# Side-chain replacements in a minibinder against a STAS/SEC14 domain-containing protein

A surface that mixes acidic, basic and nonpolar side chains poses a problem of placement. A binder has to shield nonpolar atoms from water while leaving nearby charges either solvated or suitably paired. The site considered here, on a STAS/SEC14 domain-containing protein from Cytophagales, is such a surface: largely helical, with glutamates, arginines and histidines interspersed among hydrophobic residues.

Target sequence: MHLINHHDYLRLSYRPDLRLLFMRWVRPVSSEEHREGYHVALALGREQACGCWLIDLRARGLASVEDFAWVLRAFRERLAEAVPAPRRIAYLVTPYQAEVMNERLRQLEPEVPEATRLGAAVQAFTEELPAQHWLQAGR

Starting sequence of the 84-residue minibinder: HRVKSLDEIFEELREYARELEGRDLEKERENIMADLAYILVEIGRKNPALHAAAMSLLERAMREDDLAKIMEMMRDFYERYKGS

Backbone model:
Amino acid sequence: MHLINHHDYLRLSYRPDLRLLFMRWVRPVSSEEHREGYHVALALGREQACGCWLIDLRARGLASVEDFAWVLRAFRERLAEAVPAPRRIAYLVTPYQAEVMNERLRQLEPEVPEATRLGAAVQAFTEELPAQHWLQAGR
Amino acid sequence: HRVKSLDEIFEELREYARELEGRDLEKERENIMADLAYILVEIGRKNPALHAAAMSLLERAMREDDLAKIMEMMRDFYERYKGS
Repeated sequence: MHLINHHDYLRLSYRPDLRLLFMRWVRPVSSEEHREGYHVALALGREQACGCWLIDLRARGLASVEDFAWVLRAFRERLAEAVPAPRRIAYLVTPYQAEVMNERLRQLEPEVPEATRLGAAVQAFTEELPAQHWLQAGR
Repeated sequence: HRVKSLDEIFEELREYARELEGRDLEKERENIMADLAYILVEIGRKNPALHAAAMSLLERAMREDDLAKIMEMMRDFYERYKGS
């Protein structure tokens, strides 16, 4: 078990039995905290060679469109460079958040540069067990 | 997939940052931040006594606009790590 408690806003863990990285945001964050959290998470994913992540947004809320676009541009590129396949991202969201997140994913995916396109799926879920099963099916 | 040593990663980071000195390119800055974060997380893993200091440096680096100052802070911290 590899665990990082990053300040008061982000809990990261890697479950070697599942081969999944868990990125659990525990409060709303600034844009700077958002970027810092993703860099620390990527460092853990790089160390564990794990591209299959569950990202729990329920307590944080959805990032701004600009911050989410940064994730798709910068994070996807770095993940593809640093971490081997398979790569999948499951966002765990509340039912209230789910419709907005699903629409963003549909609208932004065609705009991801081909060089950073992972061949990986990105999907939103409202329940944790289905998200974990989907991530494991991609392995 | 070749695994680089931490020394190799840090030397490549220093060279890259030197080439970018005086330029304000968002993408290249993000590449530096990603490698810097990896180095600092790994230092904290390899030497737990330095973990809190490494994360504090990362937070300061993320808020600093001057790349030369970031790399100076990083160089000083890396020397502390190597001498520990």

All structures and binding effects described here are computed, and none is measured. Each step makes one replacement in the binder and is compared with the baseline, the best design up to that point.

## The target-facing sides of binder helices 2 and 3

Step 1 evaluates M55W, and the resulting design is predicted to be a much looser binder than the baseline. Binder M55, on helix 3, only grazes target H6 and E36. With tryptophan there, the binder cannot be placed reliably on the target, so no new contacts can be assigned. A rigid indole may be hard to fit where a flexible methionine can adapt. M55 is retained.

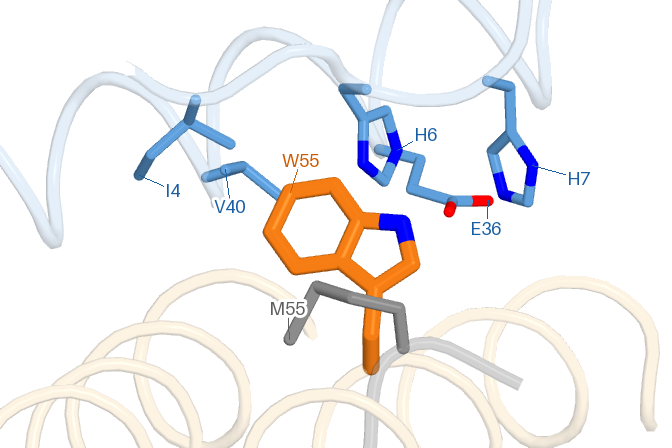
M55W laid onto the earlier design's pose, with the old side chain in gray, the new one in orange, and target I4, H6, H7, E36 and V40 in blue. Here and below, any dashes link polar atoms that lie close in one sampled model; the text counts only contacts that most of the models share.

In step 2, the modelled interface after Y38V is far less stable. Binder Y38, on helix 2, lies against target A43, R46 and E47 and forms a hydrogen bond with E47. The valine variant has no dependable binding geometry. A short, β-branched side chain probably cannot span the same surface, and it is also less suited to a helix. The baseline stands.

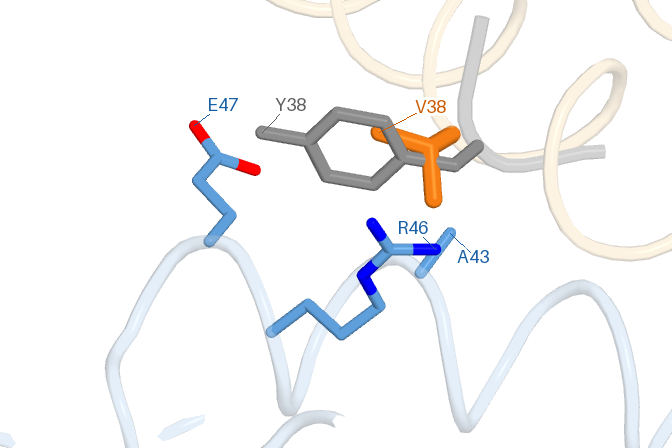
Y38V beside target A43, R46 and E47.

Step 3 assesses Y38F for its effect on binding, and the prediction is about neutral. Phenylalanine gives up the hydrogen bond to target E47 but still covers A43, R46 and E47. Together with the valine result, this suggests that the ring supplies most of what tyrosine contributes. The replacement offers no clear advantage and is not adopted.

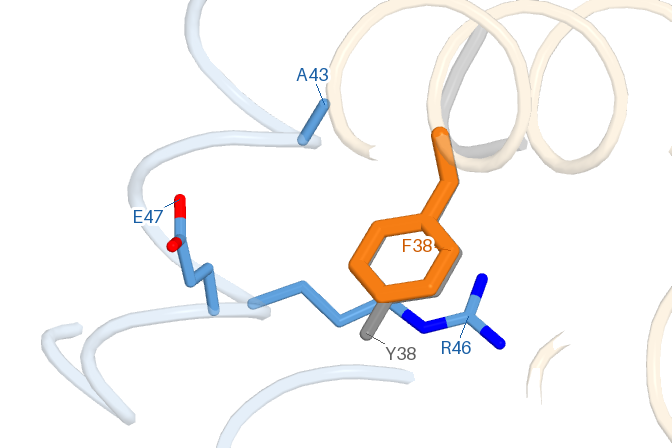
Y38F with target A43, R46 and E47.

With A34Y, in step 4, the binder's predicted hold on the target loosens. The methyl group of binder A34, on helix 2, rests against target R78, whereas the tyrosine variant yields no trustworthy arrangement of the complex. The phenol may be poorly accommodated, since burying a hydroxyl without a partner is costly, but no contacts are available to confirm this. The variant is set aside.

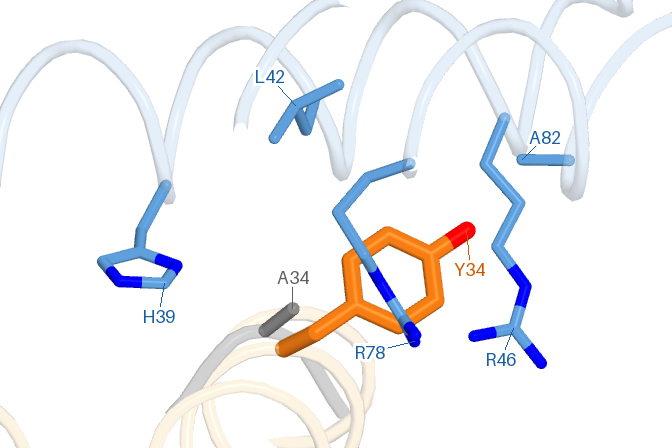
A34Y near target H39, L42, R46, R78 and A82.

For this binder, M62S (step 5) is predicted to hinder binding severely. Binder M62 extends from helix 3 to lie against target R35 and E36, and with serine the binding mode becomes uncertain. Charged residues have methylene stems that a methionine can cover, and a small polar serine presumably leaves these exposed. The starting design remains the baseline.

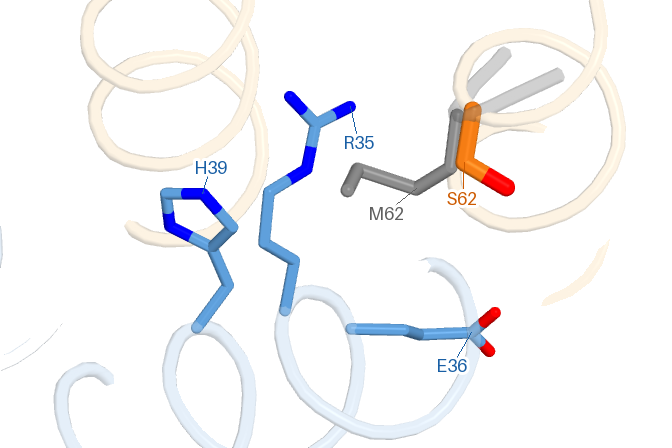
M62S laid onto the earlier design's pose, with target R35, E36 and H39.

## The target surface around W70 and E36

When A34F is introduced in step 6, the computed complex is tighter. Where alanine meets only target R78, phenylalanine nestles among H39, L42, W70, F75 and R78, and a backbone hydrogen bond to H39 appears. Elsewhere, binder R45 gains a hydrogen bond to target H2, and binder K27 loses its salt bridge with target E77. Burial of the ring in a largely hydrophobic pocket is the likely source of the gain. Because tyrosine differs only by its hydroxyl, that group is implicated in the result of step 4. A34F enters the baseline.

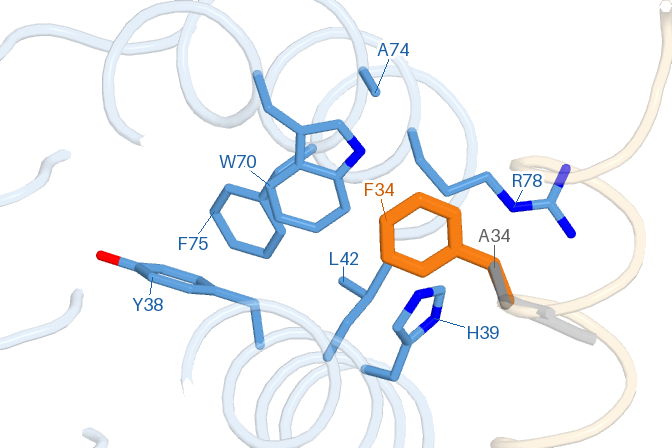
A34F among target Y38, H39, L42, W70, A74, F75 and R78.

Step 7 evaluates E59R, which gives a design expected to bind much more tightly than the baseline. Binder E59, on helix 3, hydrogen-bonds to target H7 but also brings its negative charge up against target E36. Arginine keeps a hydrogen bond to H7, lies against that histidine and forms a salt bridge with E36. Binder R63 also comes into contact with target E32. Turning repulsion into attraction plausibly accounts for the size of the effect, and E59R is carried forward.

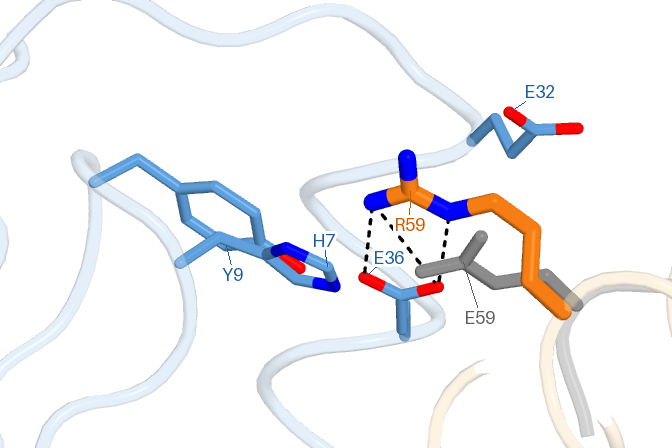
E59R with target H7, Y9, E32 and E36.

In step 8, the interface after E30D is predicted to be more stable. Binder E30, on helix 2, pairs with target R35 and both touches and hydrogen-bonds to target W70. Aspartate, shorter by a methylene, keeps the W70 interactions and adds contact with target A74, but loses the salt bridge. Farther along the helix, binder Y38 loses its hydrogen bond to target E47, and binder E42 no longer sits against that like-charged residue. A closer fit near W70 or reduced repulsion may outweigh the losses, although the contacts do not settle the cause. E30D joins A34F + E59R in the baseline.

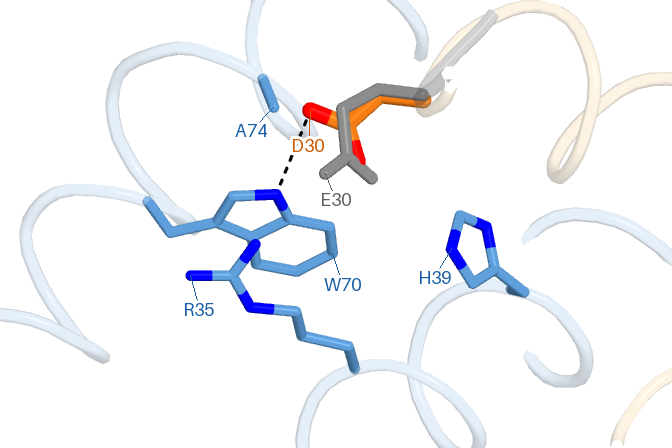
E30D near target R35, H39, W70 and A74.

Step 9 tests M55R, and the computed effect on binding is unfavorable. In this baseline, binder M55 rests on target H6. Arginine instead contacts and hydrogen-bonds to target H7 and pairs with E36, the same partners that binder R59 uses, while R59 now also presses against E36. Meanwhile, binder R45 loses its interactions with target H2 and its packing against target E47, and binder E42 returns to the side of E47. The added salt bridge may therefore be largely redundant and too small a return for these shifts. M55 stays.

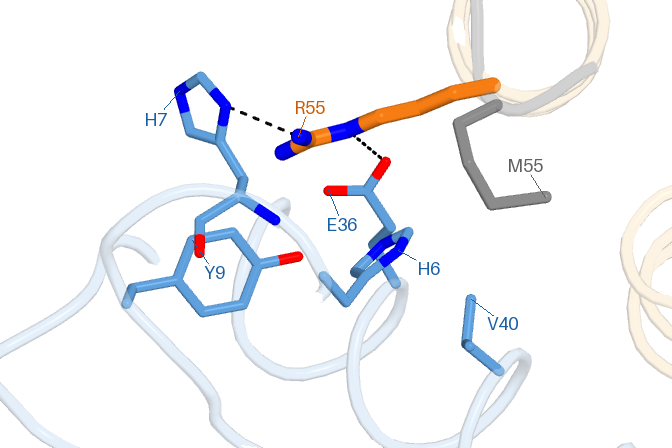
M55R with target H6, H7, Y9, E36 and V40.

## The middle of binder helix 2 and the adjoining helix 3

With Y38D, in step 10, the modelled grip on the target slackens. The tyrosine ring spans target A43, R46 and E47, whereas aspartate lies only against R46 and forms salt bridges with R46 and R78. Binder D35, which already pairs with these arginines, loses its link to R46. The new carboxylate thus appears to compete with an existing one while giving up the surface that the ring covers. Binder Y38 is kept.

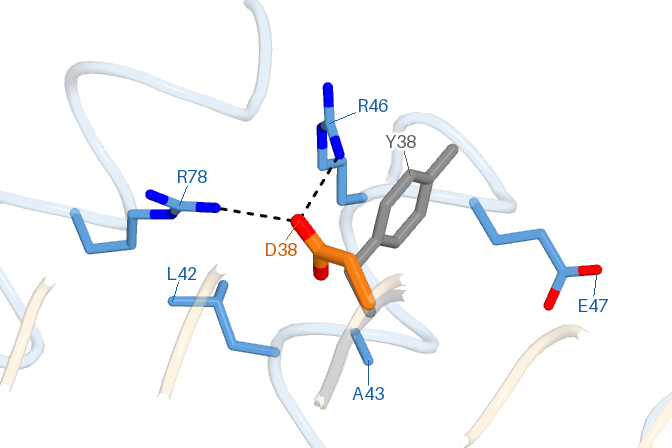
Y38D beside target L42, A43, R46, E47 and R78.

In step 11, F34V is expected to hinder binding greatly. Binder F34 contacts target H39, L42, W70, F75 and R78, but the valine variant does not settle into a well-defined complex. Valine is nonpolar, yet it probably lacks the reach and the flat face needed to fill this pocket. F34 remains in the baseline.

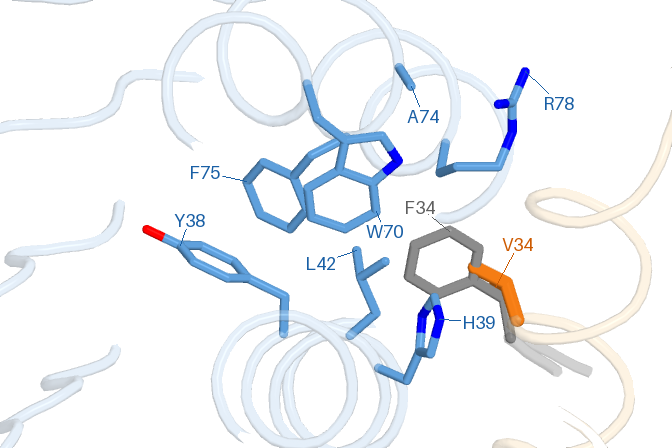
F34V among target Y38, H39, L42, W70, A74, F75 and R78.

When R59L is introduced in step 12, the predicted complex is much weaker. A leucine side chain can reproduce neither the hydrogen bond to target H7 nor the salt bridge with target E36, and the variant's position on the target is unresolved. Comparing glutamate, arginine and leucine suggests that avoiding a negative charge here is not enough, and that the polar interactions of arginine are valuable in themselves. R59 is retained.

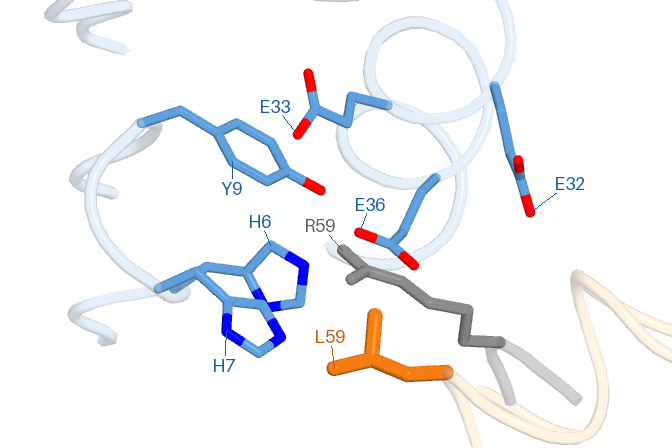
R59L near target H6, H7, Y9, E32, E33 and E36.

Step 13 evaluates Y38Q, and the variant is computed to be a looser binder than the baseline. Glutamine still reaches target A43 and R46 but lacks the contact that tyrosine makes with E47. A narrow, flexible amide seems an incomplete substitute for a broad ring, in line with the other replacements at this position. The baseline is unchanged.

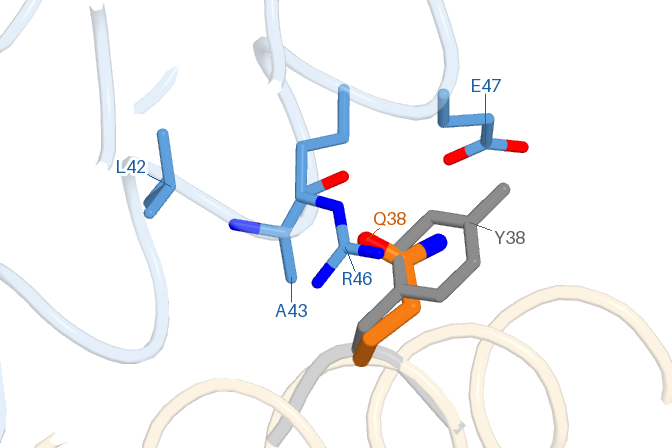
Y38Q with target L42, A43, R46 and E47.

## The acidic residues of binder helix 2 and the scaffold behind them

In step 14, the modelled interface after D35A is much less stable. Binder D35 forms salt bridges with target R46 and R78, whereas alanine makes no persistent contact with the target. Around target E47, binder Y38 regains its hydrogen bond, but the like-charged binder E42 draws near and binder R45 loses its packing. Leaving the target arginines without their counter-charge is the most likely cause of the decline. D35 stays.

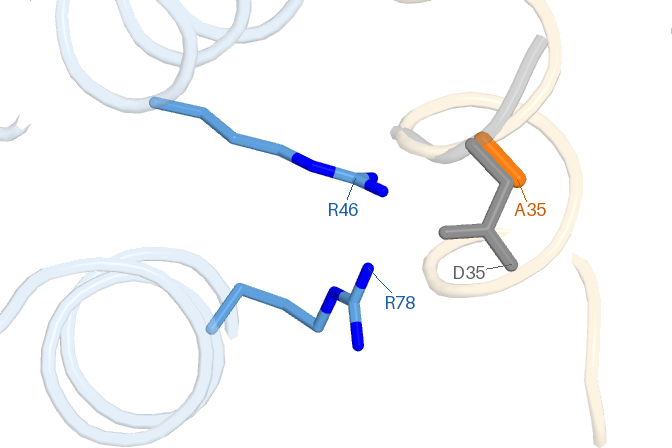
D35A with target R46 and R78.

Step 15 assesses F10M, and the predicted effect on binding is roughly neutral. Binder position 10 lies on helix 1, where neither phenylalanine nor methionine has any lasting contact with the target. Exchanging one sizeable hydrophobic residue for another presumably leaves the binding face intact. The replacement is not carried forward.

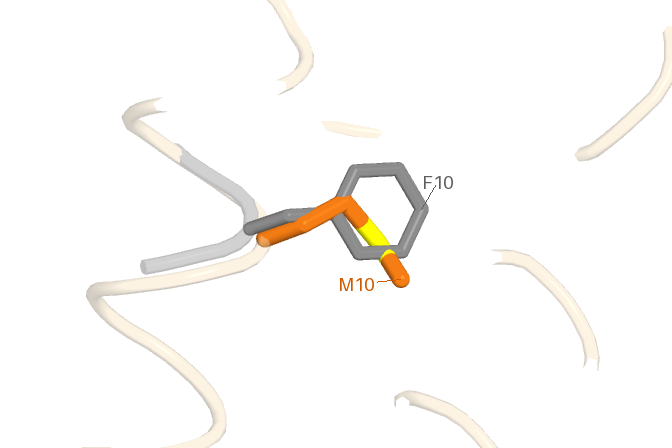
F10M, with no target residue close enough to be drawn.

With D30L, in step 16, the binder's expected hold on the target loosens sharply. Leucine still touches target W70 but loses the hydrogen bond to it and the contact with A74. At target E47, binder Y38 recovers its hydrogen bond, while binder E42 presses its like charge close and binder R45 loses its packing. Both acidic residues examined at position 30 hydrogen-bond to W70, which suggests that the indole NH is better served by an acceptor than by nonpolar contact alone. D30 is retained.

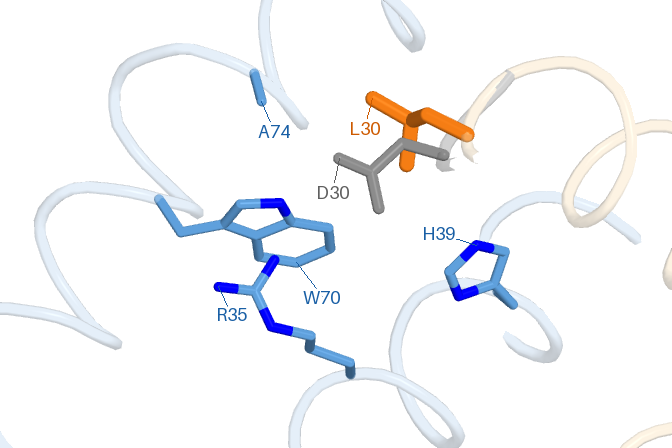
D30L near target R35, H39, W70 and A74.

## The interface as a whole

The best design of the series carries E30D + A34F + E59R. It is predicted to bind far better than the starting design, and its interface is modelled with confidence.

Final sequence: HRVKSLDEIFEELREYARELEGRDLEKERDNIMFDLAYILVEIGRKNPALHAAAMSLLRRAMREDDLAKIMEMMRDFYERYKGS

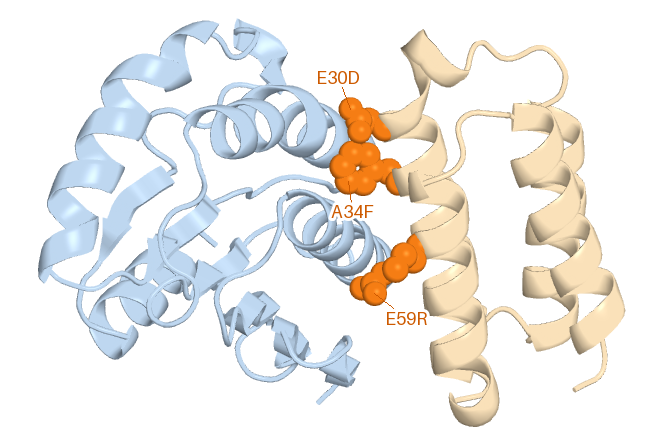
The whole final complex, with the target in pale blue, the binder in pale orange and the side chains that differ from the start as orange spheres.

The predictions favor a binder that presents aromatic rings from the middle of helix 2. Position 34 is best served by phenylalanine, set among target H39, L42, W70, F75 and R78. Position 38 accepts either tyrosine or phenylalanine across target A43, R46 and E47. On helix 3, methionine is preferred to the alternatives examined, both at position 62, against target R35, E36 and H39, and at position 55, beside target H6.

Around this packing, the predictions favor complementary polar groups: aspartate at binder position 35 for target R46 and R78, arginine at 59 for target H7 and E36, and a short hydrogen-bond acceptor, aspartate, at 30 for target W70. Binder R45 and R63 also pair with target E47 and E32, respectively, although no step tests them.

The predictions disfavor small side chains or tyrosine at binder position 34, loss of the ring at 38, serine at 62, tryptophan at 55, an acid at 59, and nonpolar substitutes at 30, 35 or 59. They also disfavor added charges at 38 or 55 whose partners on the target are already paired.